The target is a CooT family nickel-binding protein from a Pseudomonadota bacterium.

Target sequence: MCQMSVVVEDEGVETMIMENVTHLQVSGTTIEVSAFFEDPRAVEGVFIQAIDFLGGKVILKKVRADSEILP

Starting minibinder: DEEEEKEFLLRQFKRLIELIIKQAEEYKKKDYKSITLTVEMDEKDDGSRHTRLILLIEDKNGKKLIATIELDEDKKGNPKLSIRFGPFESAQ

Co-folded model of the target and the binder:
Amino acid sequence: MCQMSVVVEDEGVETMIMENVTHLQVSGTTIEVSAFFEDPRAVEGVFIQAIDFLGGKVILKKVRADSEILP
Amino acid sequence: DEEEEKEFLLRQFKRLIELIIKQAEEYKKKDYKSITLTVEMDEKDDGSRHTRLILLIEDKNGKKLIATIELDEDKKGNPKLSIRFGPFESAQ
């Protein structure tokens, strides 16, 4: 069974946002994260950097206007 | 500004497809038996569009992982991108 966790990576540091995530809604650089038994949480200023489907992890990364950004 | 947001979101959609392909190559070398990607695309007369990617991964133990990626554009061209994870069908 797979549990999807969503973290935010900022300068090499990962911060847990939510466990047991079932839905991500992407709107610009804001991603709303939802789980079965929790209210949705909005994470601003990020993009999806990676998803490990089998390992159950979504890595969000801060958008940087003056350096590297997702092509 | 809305055009820039649309372009950024579409690049994220393209990146998700690339990540799926890359992970499928790695998972083939690891511990899964199959990966299936189903693509549905629909465009209505008013110009609104719906794209749905359904990723099904079965690991070597028979566990199935389901991810659904949806890209919707309304008739004004405003995009929405969502991802659902559902390895537990009884939980929907």

All structures here are computed, and every effect on binding is a prediction drawn from the modelled interface, not a measurement.

## Step 1: L9I+K80R+F85L

This combination is predicted to be harmful. Binder Phe85 rests against target Met4, Leu24, Phe53 and Val58, whereas leucine packs only against Met4 and Thr22, probably underfilling this hydrophobic patch. Binder residue 9 shifts from target Val26 to Gly28, and Arg80, like the lysine before it, only grazes target Gln25.

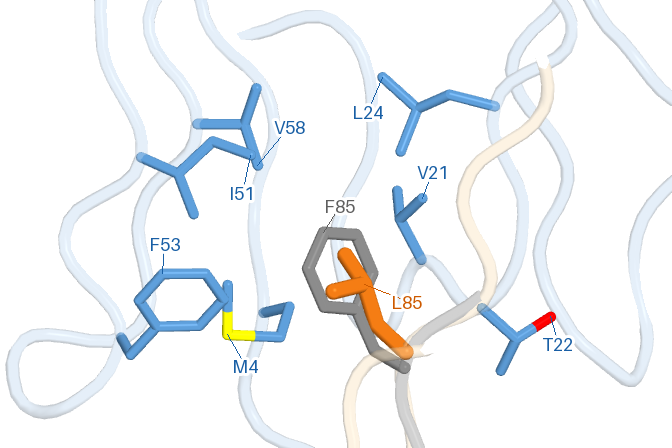
F85L near target Met4, Leu24, Phe53 and Val58, with the old side chain gray, the new one orange and target residues blue. Each close-up shows one of several predicted models, with close polar atoms joined by dashes; the description keeps to bonds found in a majority of the models.

## Step 2: R84K+F85Y+F88H

Computed binding goes down sharply. Binder Tyr85 hydrogen-bonds to the backbone of target Phe53 but leaves Leu24 and Val58, suggesting that accommodating the hydroxyl draws the ring away from them. The binder's His88 loses phenylalanine's contact with target Cys2, while its Lys84 still lies against target His23.

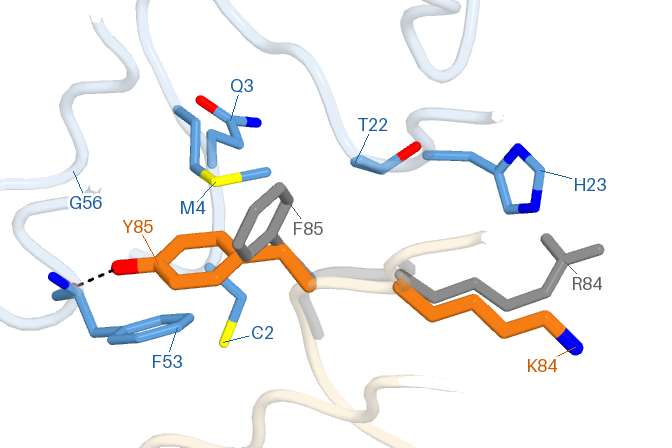
F85Y+R84K with target Met4, Thr22, His23 and Phe53.

## Step 3: R15Y+I83F+A91Y

These changes are expected to hurt badly. Binder Tyr15 retains arginine's hydrogen bond to the target Gln49 backbone, and residue 91 stays off the interface. Binder Phe83 keeps its backbone pairing with target Leu24 and adds packing against Leu24, Ile48 and Ile51. The contacts do not explain so large a loss.

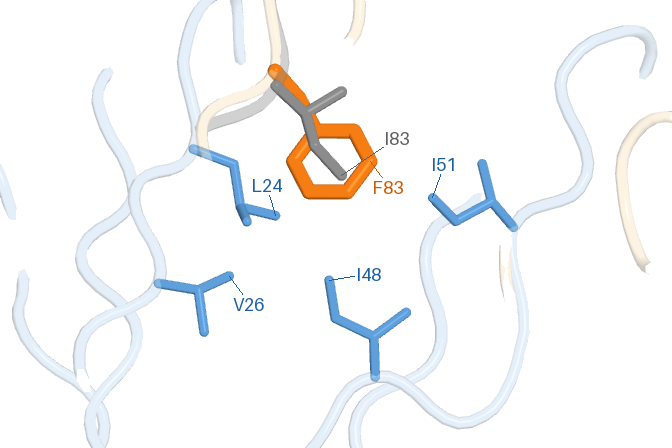
I83F among target Leu24, Val26, Ile48 and Ile51.

## Step 4: R11P+L16N+D59N

The trio is expected to reduce affinity greatly, and the complex can no longer be modelled reliably. Binder Leu16 packs against target Ile48, a nonpolar partner ill suited to asparagine, and proline at 11 may disrupt the binder's first helix. The original Arg11 and Asp59 only brush the target.

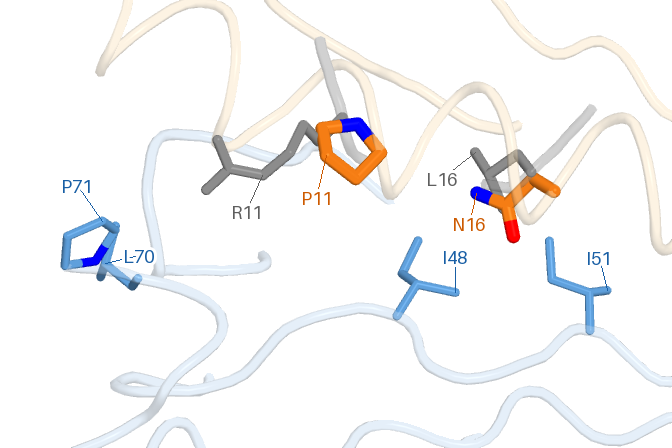
L16N+R11P beside target Ile48, Ile51, Leu70 and Pro71.

## Step 5: Q12L+S82Q+I83L

Here computed binding goes down. Binder Gln12 hydrogen-bonds to the target Gly28 backbone and packs against Phe47 and Leu70; leucine trades all this for Ile48. Nearby, the binder's Phe8 and Leu16 also lose contacts. These losses may outweigh a new hydrogen bond from binder Gln82 to target His23 and the packing of binder Leu83 against target Leu24.

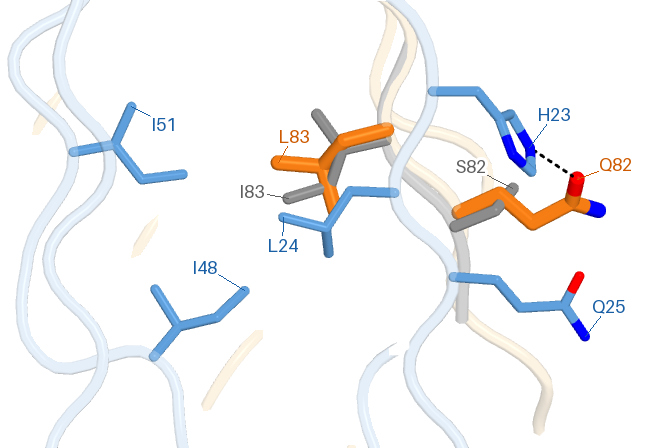
I83L+S82Q with target His23, Leu24, Gln25, Ile48 and Ile51.

## Step 6: F8H+R84K+F85Q

The set is predicted to be very harmful, leaving the binder's placement uncertain. Binder Phe8, which covers target Gly28, Thr29 and Leu70, and Phe85, which fills the patch around target Met4, both become more polar. Losing their hydrophobic surface seems a likelier cause than the conservative change at 84.

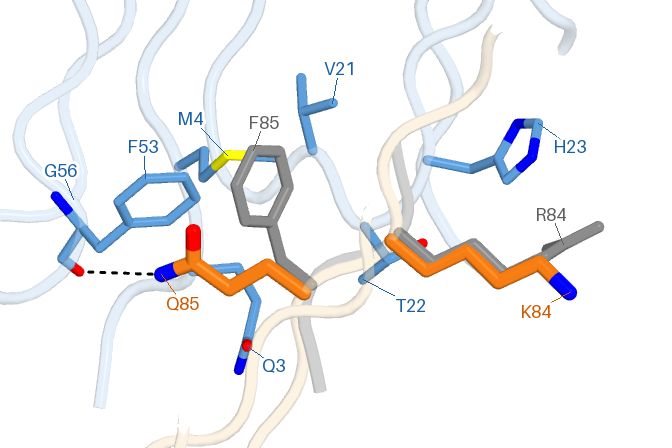
F85Q+R84K near target Met4, Thr22, His23 and Phe53.

## Step 7: R15F+L55K+R84L

Together these are expected to reduce affinity. Binder Phe15 leans on target Gln49 but cannot make arginine's hydrogen bond to its backbone. Binder Lys55 hardly reaches target Phe53, which leucine packed against, and binder Ile57 loses that ring too. Either loss could matter, while binder Leu84 preserves the contact with target His23.

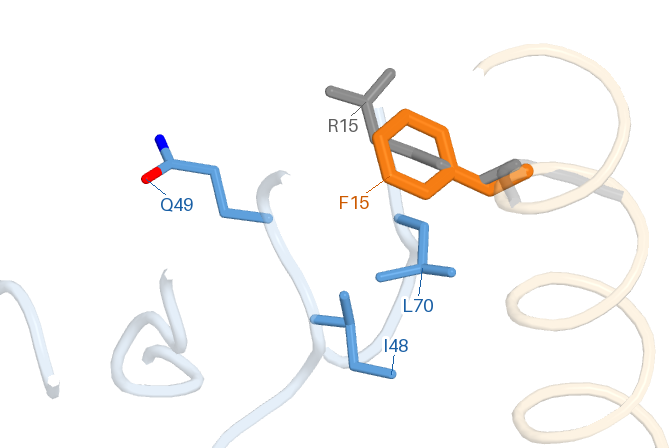
R15F facing target Ile48, Gln49 and Leu70.

## Step 8: L19P+I57V+K80T

This variant is expected to hurt binding. Binder Pro19 gives up leucine's packing against target Ala50 and, lacking a backbone NH, may distort the helix. Binder residue 57 moves from target Phe53 to Leu54, and Thr80 remains at the fringe of target Gln25.

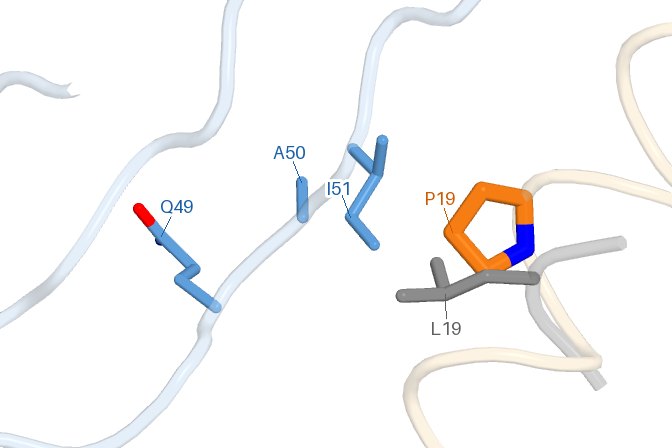
L19P opposite target Gln49, Ala50 and Ile51.

## Step 9: I20T+Y27F+V39P

Computed binding goes up. Binder Tyr27 has no stable target contact, but phenylalanine packs against target Phe53 and Leu54, perhaps because a ring without a hydroxyl settles more easily on this nonpolar loop. Binder Thr20 keeps isoleucine's contact with Phe53, and residue 39 stays outside the interface. The binder's Phe85 also gains target Thr22 and Ile51, though its Ile57 loses Phe53. All three changes enter the incumbent, with their separate contributions unknown.

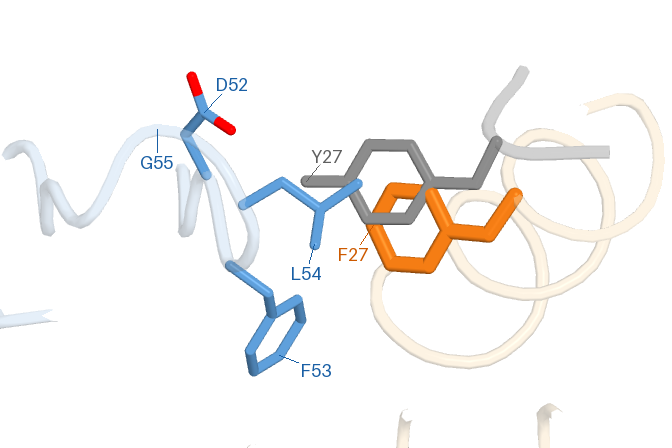
Y27F beside target Asp52, Phe53, Leu54 and Gly55.

## Step 10: L9Y+L19Q+K80I

The combination is predicted to be helpful. In the incumbent, all three binder positions make only glancing contact. Now Tyr9 packs against target Val26 and hydrogen-bonds to the Gly28 backbone, Gln19 hydrogen-bonds to the target Gln49 backbone and packs against Ala50, and Ile80 rests on target Gln25.

Tyrosine and glutamine have polar tips that can satisfy exposed backbone groups, as leucine cannot, and isoleucine generally suits a strand. Any of these could contribute, and all are carried forward.

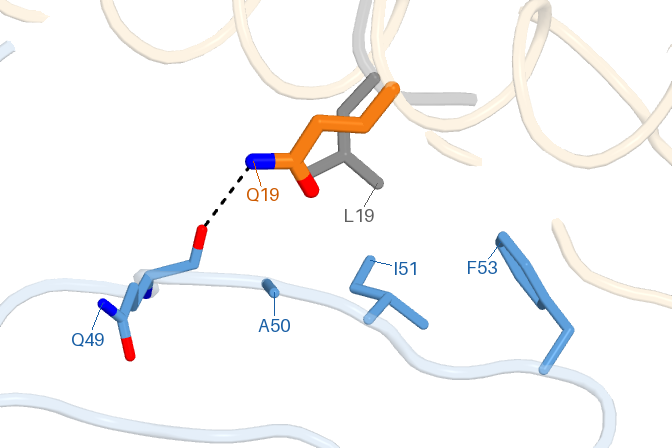
L19Q with target Gln49, Ala50, Ile51 and Phe53.

## Step 11: R15N+L37A+I83L

These changes are expected to reduce affinity. The incumbent's Arg15 hydrogen-bonds to the backbone of target Ile48 and Gln49; asparagine, probably too short, merely skims Pro71. Binder Leu83 adds target Leu24 and Val58 to its contacts, but binder Phe85 loses target Phe53. Residue 37 has no lasting target contact, so shrinking it would presumably act through the binder's fold.

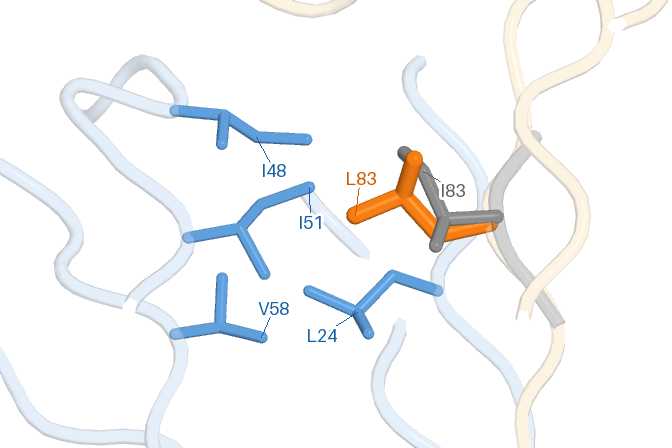
I83L among target Leu24, Ile48, Ile51 and Val58.

## Step 12: R15P+L81A+F88W

Computed binding falls steeply, and no dependable complex emerges. Proline cannot supply binder Arg15's hydrogen bonds and may bend the helix. Binder Leu81 both pairs with target Val26 through its backbone and packs against it; alanine could keep the pairing but would offer little packing. The incumbent's Phe88 has no steady target partner.

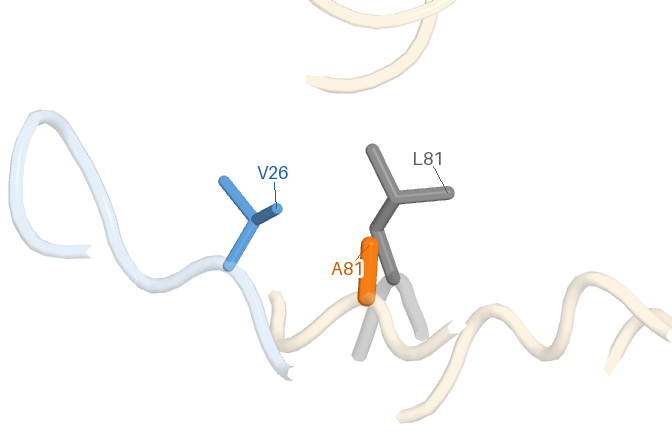
L81A next to target Val26.

## Step 13: Q23R+L81M+I83T

This set is predicted to be strongly harmful, with the binding arrangement left unresolved. Binder Gln23 hydrogen-bonds to the backbone of target Ile51 and Phe53, a fit that the longer arginine may not reproduce. Threonine at 83 would put a hydroxyl where binder Ile83 meets target Ile48 and Ile51, and methionine at 81 is a more flexible partner for target Val26.

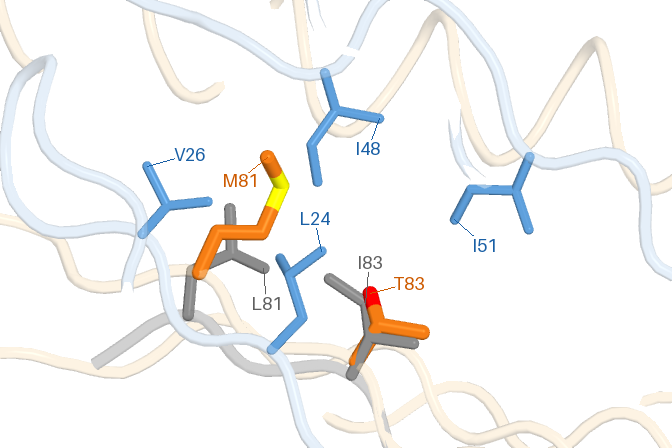
I83T+L81M near target Leu24, Val26, Ile48 and Ile51.

## Step 14: R11A+T20I+I83L

The three are expected to hurt considerably. Binder Leu83 packs against target Leu24 instead of Ile48 and Ile51, and Ala11 loses arginine's faint contact with the target's tail. The restored binder Ile20 still touches target Phe53, but binder Phe27 no longer does. Weaker hydrophobic packing is a plausible cause, although step 11 shows that leucine at 83 can reach both isoleucines.

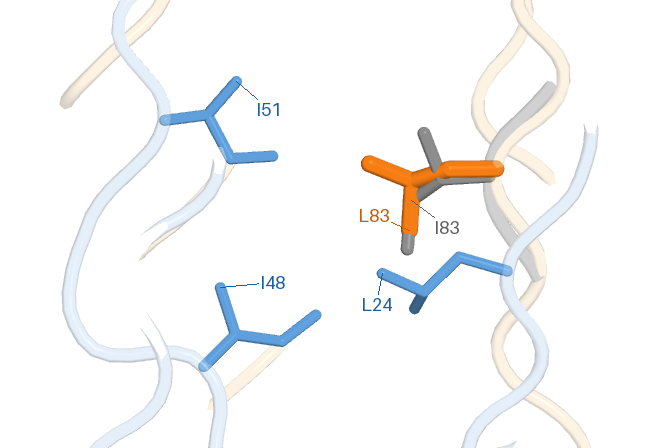
I83L with target Leu24, Ile48 and Ile51.

## Step 15: R11E+Q23Y+I83T

A large drop in affinity is predicted, and the binder finds no convincing position. Tyrosine replaces the binder amide that bonds to target Ile51 and Phe53, while threonine again makes position 83 smaller and more polar. Glutamate reverses the charge at the peripheral position 11. The failure resembles step 13, but positions 23 and 83 change together both times, so their effects cannot be separated.

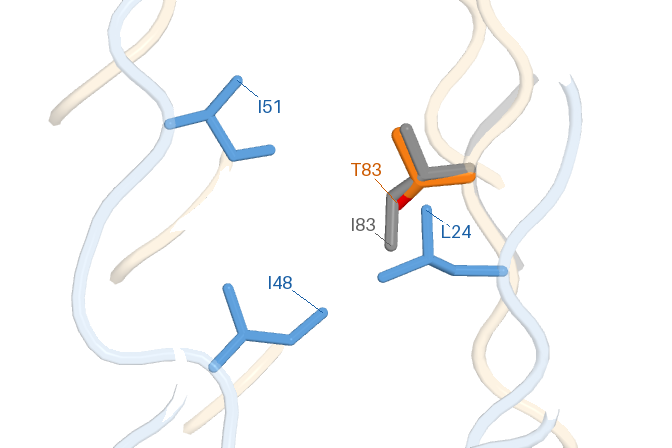
I83T facing target Leu24, Ile48 and Ile51.

## Step 16: L16K+L81W+I83P

Computed binding goes far down, without a trustworthy model of the complex. Lysine would bring a charge to where binder Leu16 meets target Ile48 and Ile51. Proline removes binder residue 83's backbone NH, likely disrupting strand pairing with target Leu24, and tryptophan at 81 may crowd target Val26.

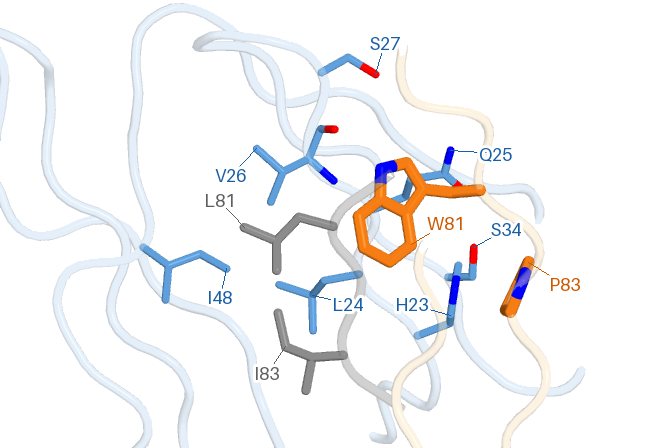
I83P+L81W laid onto the earlier design's pose, near target Leu24, Gln25, Val26 and Ile48.

## What the predictions favor

The best design is the incumbent from step 10. It carries L9Y+L19Q+I20T+Y27F+V39P+K80I and is predicted to bind better than the start, with a confidently modelled interface.

Final sequence: DEEEEKEFYLRQFKRLIEQTIKQAEEFKKKDYKSITLTPEMDEKDDGSRHTRLILLIEDKNGKKLIATIELDEDKKGNPILSIRFGPFESAQ

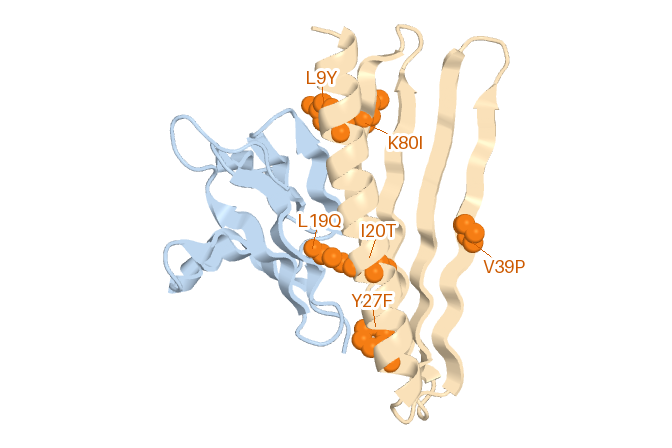
The final complex, with the target pale blue, the binder pale orange and side chains that differ from the start as orange spheres.

The predictions favor a binder strand that pairs with the target's: binder Leu81 with Val26, Ile83 with Leu24, and Phe85 with Thr22. The preferred side chains are hydrophobic and closely sized, with leucine at 81, isoleucine at 83 and an unsubstituted aromatic ring at 85. Every variant altering them fares worse, though always alongside other changes.

On the binder's helix, Leu16 supplies nonpolar packing against target Ile48 and Ile51, while the polar tips of Tyr9, Arg15, Gln19 and Gln23 reach the target backbone at Gly28 and from Ile48 to Phe53. Target Phe53 draws mostly nonpolar cover from binder Thr20, Phe27, Leu55, Leu65, Ala67 and Phe85.

The models argue against proline in the contacting helix or paired strand, polar replacements at 16, 83 or 85, and replacing Arg15 or Gln23. Extra contacts alone are not enough: both predicted gains come from engaging underused positions while leaving these central residues in place.